Student: The target is profilin from Anopheles: MTSAAGVSKEEVAKIVQGFDKTELLTSGGVTLAGQRYIYLSGTDRVIRAKLGKTGVHCMKTQQAVIVSIYEEPVQPQQAASIVEKLGDYLITCGY

The starting antibody Fv is: VH: EVQLVQSGAEVKKPGESLKISCKGSGYTFTFYSLGWVRQMPGKGLEWMGIIYPRKSETRYSPSFQGQVTISADKSISTAYLQWSSLKASDTAMYYCARARPSSAGFDFWGQGTLVTVSS VL: DIVMTQSPDSLAVSLGERATINCKSSQSIYDEDYEGDRLAWYQQKPGQPPKLLIYWISLRASGVPDRFSGSGSGTDFTLTISSLQAEDVAVYYCQQDLNGLVTFGQGTKVEIK

Predicted structure:
Amino acid sequence: MTSAAGVSKEEVAKIVQGFDKTELLTSGGVTLAGQRYIYLSGTDRVIRAKLGKTGVHCMKTQQAVIVSIYEEPVQPQQAASIVEKLGDYLITCGY
Amino acid sequence: EVQLVQSGAEVKKPGESLKISCKGSGYTFTFYSLGWVRQMPGKGLEWMGIIYPRKSETRYSPSFQGQVTISADKSISTAYLQWSSLKASDTAMYYCARARPSSAGFDFWGQGTLVTVSS
Amino acid sequence: DIVMTQSPDSLAVSLGERATINCKSSQSIYDEDYEGDRLAWYQQKPGQPPKLLIYWISLRASGVPDRFSGSGSGTDFTLTISSLQAEDVAVYYCQQDLNGLVTFGQGTKVEIK
């Protein structure tokens, strides 16, 4: 699992903006630590992208954005479950 | 903690209107969609539709399209299910239920609102 | 509409024995974005709202005992209760939500033999 090490403030800001403006991400992808992931799908609360065996699942809470990078054998639905459980907890706590 | 509190039981006559409510608490209401599920006496579960409260976007089961109105007032964290003219066949238990945006399934359910429509 | 068909409609199982409930979808419920089948299972006890047990075929919801497991592929799905307990007497429903349209199976009643 790739950590947040090497992720820039600019990369995070683009993701944060992309929850409200998906076109920022659909044409250029999602970039994290210099690696560009192809945009898969999103809502105003979830952004998903992938490159080969590595995927990205982002979730917005009230005060935070969770950015998760996962790779095989972790499945996308498993990654979503883990990230959204954390996001649900943060939302319950007011974050 | 997370709670979905539904309005109380209703006894109505055919032709009357009705609006029942589901108030969410313990979470940010606009971050989750809410579905409505009917259960007729002695029968199974039937999905009626869902609302995404942030933009008030609704989606209905084909079986319920045009039969009910789903709405929400996000300022008071409340979703509604409405009939303009009740029928006896609307007698049922009605549940509201919360889903996460990308998750399969409804993770929290209201206690239900029993609607009885009879003369 | 994707029709979810459960079998059997009811079953009686001795305490401590395995209960197996089948659910068949009328067409694929595979979500290409999430690379998985959008299948959930619910338990409903008399006088209570349904409770989520399983989602994404096999992921257990919070607080659900290990004796509940889900499996399946294609259009055929199974809920297994490995050692039936008295508190597991309920009606069980499968559910799909592909493309934002939700349908439930007709339900399977589980009783103590």

Tutor: All the structures and binding effects here are computed estimates that would need confirming by experiment.

Student: Numbering sequentially along each chain, would H:S102R be a step backward for this binder?

Tutor: Yes, predicted binding worsens sharply. H:Ser102, in CDR-H3, hydrogen-bonds to the target's Glu84. Arginine might seem a natural partner for glutamate, but the variant has no reliable modelled placement. The site probably lacks room for so long a side chain. The starting design remains our template.

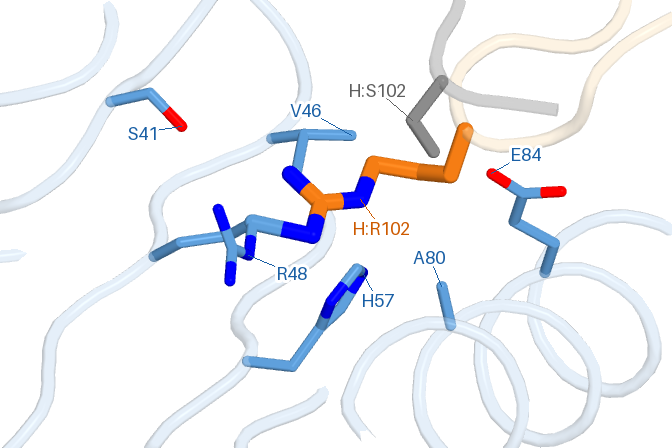
H:S102R near target Arg48, Ala80 and Glu84, with the old side chain gray, the new one orange and target residues blue. These views use one predicted model apiece and draw its polar contacts as dashes; the text goes by what most predictions agree on, which may be fewer bonds.

Student: Does binding survive H:T28P intact?

Tutor: No, it is predicted to weaken. H:Thr28, in CDR-H1, hydrogen-bonds to target Gln62. Proline has no hydroxyl to offer and rests against Asp88 and Ile91 instead. H:Phe31 picks up Met59 but leaves Thr61 and Gln62, while H:Tyr32 leaves Ile91. The threonine's bond may help position the whole loop.

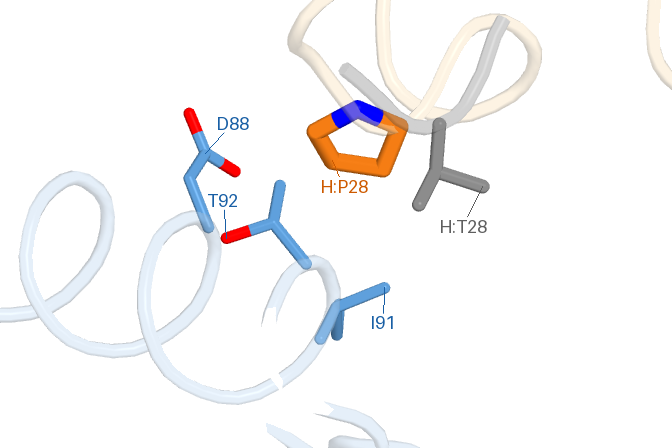
H:T28P with target Asp88, Ile91 and Thr92, the old binder superposed on the new pose.

Student: Relative to the template, is the H:F31H variant a tighter or a looser binder?

Tutor: Looser, by prediction. H:Phe31 lies against target Arg45, Thr61, Gln62 and Ile91. Histidine keeps only Arg45, adding a hydrogen bond to it. H:Thr28 also loses its bond to Gln62, and H:Tyr32 its packing on Asp88 and Ile91. A smaller, more polar ring apparently cannot replace that broad hydrophobic surface.

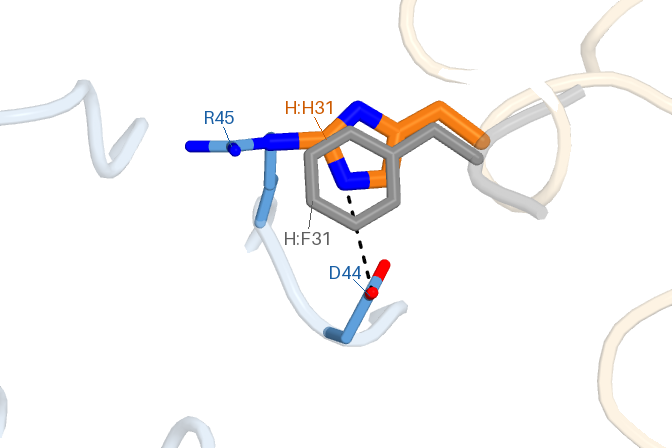
H:F31H with target Asp44 and Arg45, the old binder overlaid on the new pose.

Student: Would H:T30G set the binder back?

Tutor: No, the prediction is more like standing still. H:Thr30 only grazes target Arg45, as does glycine, so this CDR-H1 side chain seems to contribute little. New contacts of H:Lys55 with Asp44 and H:Pro101 with Met59 bring no clear benefit, and the template keeps threonine.

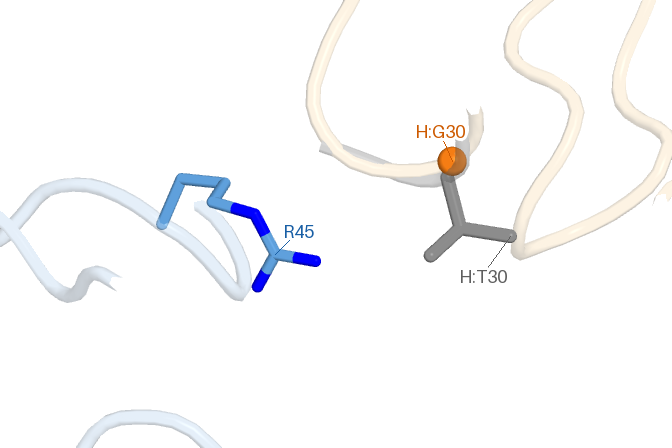
H:T30G beside target Arg45.

Student: Does binding come through L:Y34V intact?

Tutor: No, the modelled loss is large. L:Tyr34, in CDR-L1, spreads across target Arg48 on a strand and Gln77 and Ala80 on a helix. With valine, no dependable pose emerges. A short, branched side chain presumably cannot span those surfaces as a flat ring does.

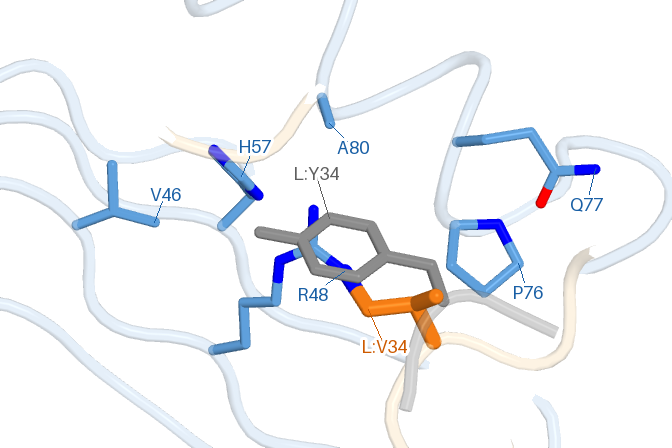
L:Y34V near target Arg48, Gln77 and Ala80.

Student: Is the H:R98D variant tighter or looser than the template?

Tutor: It is expected to be looser. H:Arg98, at the base of CDR-H3, has only marginal contact with target Asp88, and aspartate has no lasting contact at all. H:Lys55 gains a salt bridge to Asp44, but H:Tyr32 slips off Ile91. Reversing the charge near an acidic target residue may be unfavorable, or the arginine may support the surrounding loops.

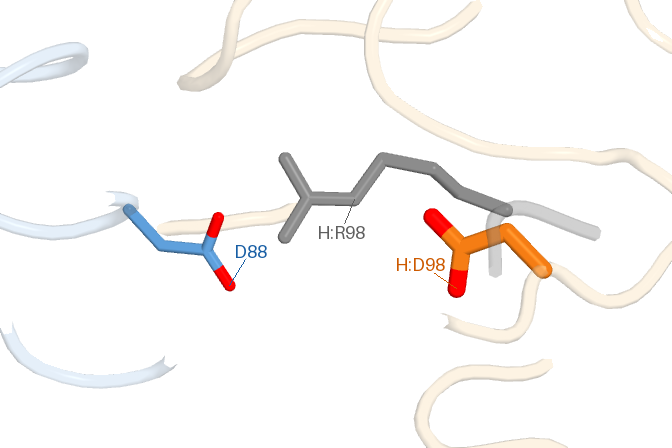
H:R98D near target Asp88.

Student: Would H:Y32H be a step backward?

Tutor: Yes, computed binding worsens. H:Tyr32, in CDR-H1, hydrogen-bonds to target Asp88 and sits against both Asp88 and Ile91. Histidine trades all that for a hydrogen bond to Arg45. Tyrosine's reach and hydroxyl seem better suited to this stretch of helix.

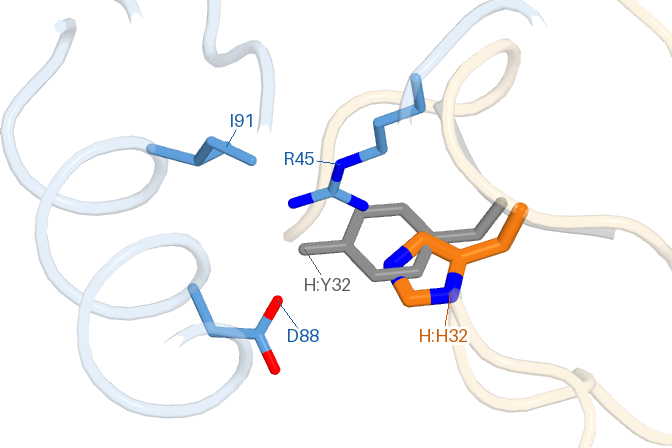
H:Y32H with target Arg45, Asp88 and Ile91.

Student: Does binding survive L:Y34A?

Tutor: No, it is predicted to weaken greatly. Alanine removes the ring that covers target Arg48, Gln77 and Ala80, and as with valine, the complex cannot be placed with confidence. Both results suggest that a small hydrophobic residue is not enough here.

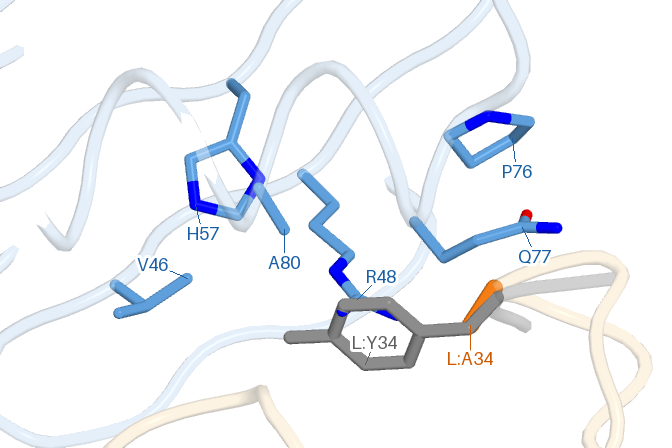
L:Y34A near target Arg48, Gln77 and Ala80.

Student: Against the template, does H:T30Q bind more tightly or more loosely?

Tutor: Far more loosely, in the prediction. Glutamine loses threonine's faint touch on target Arg45. H:Thr28 also loses its bond to Gln62, and H:Phe31 leaves Thr61 and Gln62, while L:Leu59 gains contact with Gln78. Since glycine is tolerated, the likely problem is a longer side chain unsettling its neighbors.

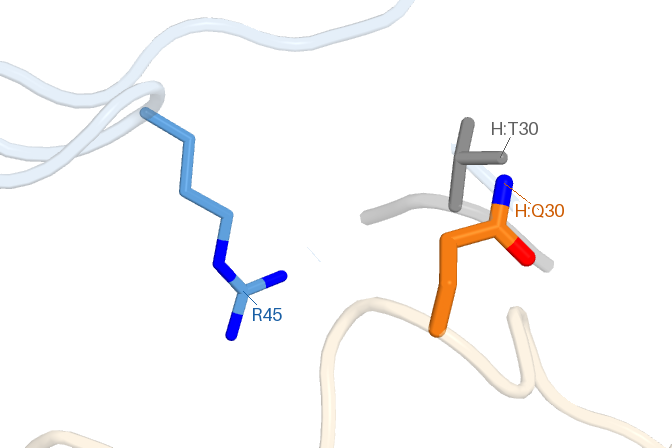
H:T30Q beside target Arg45.

Student: Would L:R60T cost the binder ground?

Tutor: No, predicted binding stays about level. In CDR-L2, both L:Arg60 and threonine merely skim target Lys85. Removing a positive charge near a lysine might sound helpful, but they are probably too far apart for it to matter. The template is unchanged.

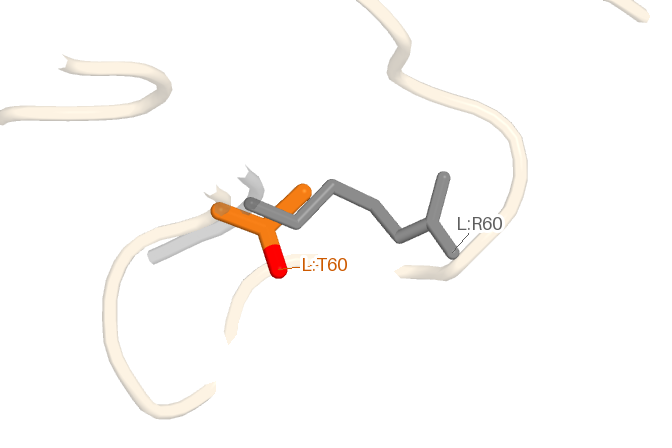
L:R60T, with no target residue near enough to be drawn.

Student: Does binding survive H:D107E intact?

Tutor: Yes, and it is predicted to improve. H:Asp107, in CDR-H3, sits near the like charge of target Asp88, and so does glutamate. The longer side chain might place its charge more comfortably, but the contacts do not explain the gain. H:D107E joins the template.

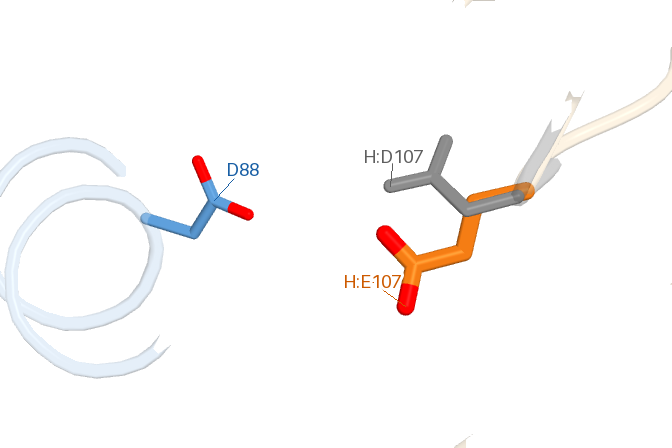
H:D107E near target Asp88.

Student: Relative to this template, is the H:Y32I variant tighter or looser?

Tutor: Much looser, as modelled. Isoleucine gives up tyrosine's hydrogen bond to target Asp88 and its packing on Asp88 and Ile91, only brushing Arg45 and Asp88. H:Arg98 gains a salt bridge to Asp88 and H:Arg100 settles against Glu84 and Asp88, while H:Pro101 leaves Glu84. Together with histidine, this suggests the position needs tyrosine's combination of a ring and a far-reaching hydroxyl.

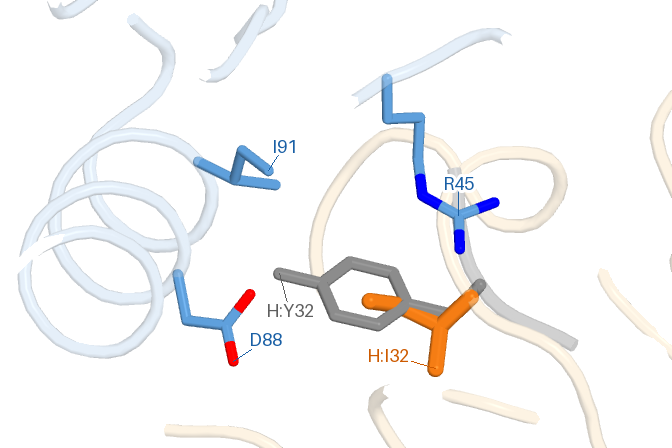
H:Y32I with target Arg45, Asp88 and Ile91.

Student: Would H:R54K be a step backward?

Tutor: No, the prediction is a step forward. H:Arg54, in CDR-H2, forms salt bridges with target Asp20 and Asp44 and lies against Asp44. Lysine preserves all of this, though it sits near the like charge of Lys60. Its slimmer tip may fit the acidic patch better, but the contacts show no clear cause. The template now carries H:D107E/R54K.

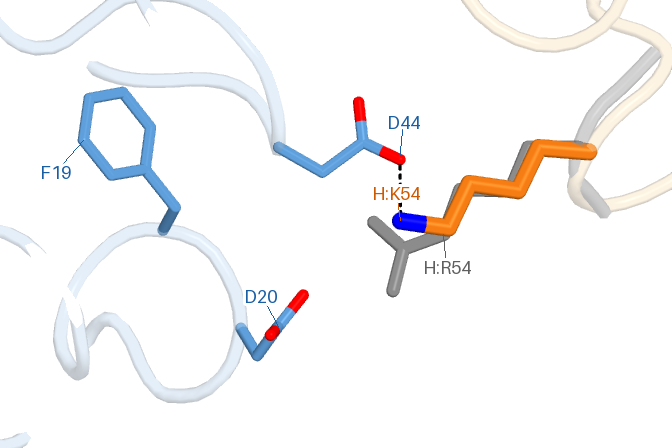
H:R54K with target Phe19, Asp20 and Asp44.

Student: Does binding hold up under H:T28I?

Tutor: No, a steep drop is predicted. Isoleucine is branched like threonine and touches target Gln62 and Ile91, but its side chain cannot hydrogen-bond to Gln62. In CDR-H2, H:Tyr52 also loses its hydrogen bond and packing with Asp44. As with proline, nonpolar contact seems a poor substitute for the hydroxyl.

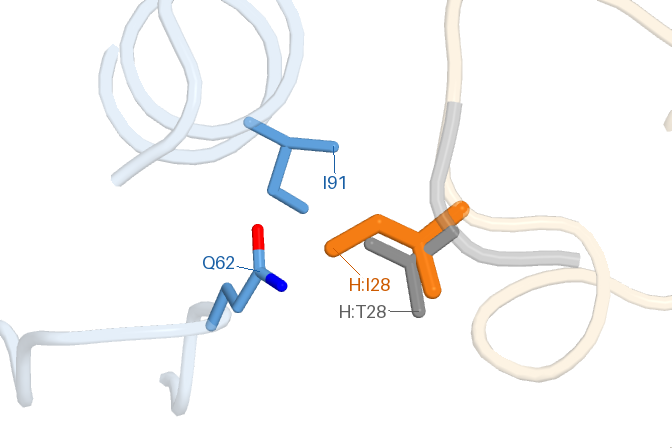
H:T28I with target Gln62 and Ile91.

Student: Is the H:P101T variant a tighter or a looser binder than the template?

Tutor: Tighter, according to the prediction. In the template, H:Pro101 of CDR-H3 rests against target Glu84. Threonine keeps that contact and adds a hydrogen bond to Arg45, which plausibly outweighs the loss of the salt bridge between H:Arg100 and Glu84. This replacement is kept.

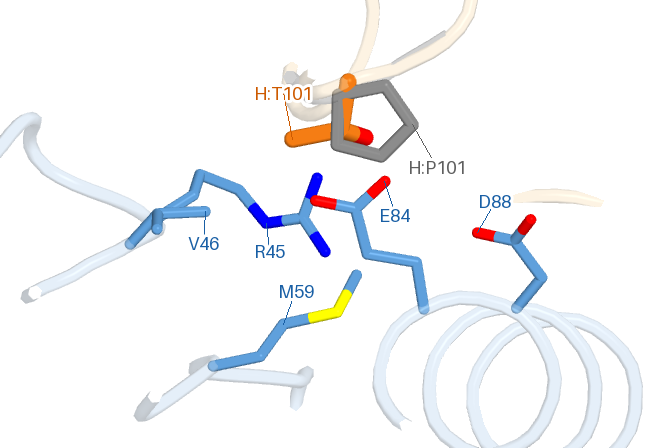
H:P101T with target Arg45, Met59, Glu84 and Asp88.

Student: Which design comes out best overall?

Tutor: The one carrying H:R54K/P101T/D107E. It has a confidently modelled interface and is predicted to bind far better than the starting Fv.

Its sequence is: VH: EVQLVQSGAEVKKPGESLKISCKGSGYTFTFYSLGWVRQMPGKGLEWMGIIYPKKSETRYSPSFQGQVTISADKSISTAYLQWSSLKASDTAMYYCARARTSSAGFEFWGQGTLVTVSS VL: DIVMTQSPDSLAVSLGERATINCKSSQSIYDEDYEGDRLAWYQQKPGQPPKLLIYWISLRASGVPDRFSGSGSGTDFTLTISSLQAEDVAVYYCQQDLNGLVTFGQGTKVEIK

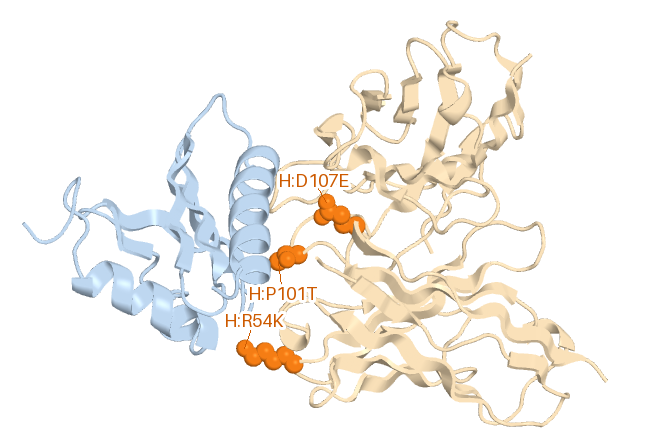
The whole final complex, with the target pale blue, the binder pale orange and side chains that differ from the start as orange spheres.

Student: So what does this target want from a binder?

Tutor: The predictions favor broad aromatic contacts: H:Phe31 against Arg45, Thr61, Gln62 and Ile91, H:Tyr32 against Asp88 and Ile91, and L:Tyr34 against Arg48 and Ala80. Around these, they favor small hydroxyl-bearing residues, with H:Thr28 bonding to Gln62, H:Thr101 to Arg45 and H:Ser102 to Glu84. Lysine is preferred over arginine at H:54, facing Asp44, and glutamate over aspartate at H:107, though neither preference has a clear explanation.

Other modelled contacts are untested by replacement. L:Asp33 and L:Glu35 pair with the target's basic Arg48 and Lys50, H:Tyr52 and L:Tyr55 hydrogen-bond to Asp44 and Ser81, and L:Trp56 lies against Gln77.

The predictions argue against shrinking the rings at H:31, H:32 and L:34, making H:28 nonpolar, putting long side chains at H:30 or H:102, and reversing the charge at H:98. Throughout, they favor a new hydrogen bond that adds to the existing packing over one that comes at its expense.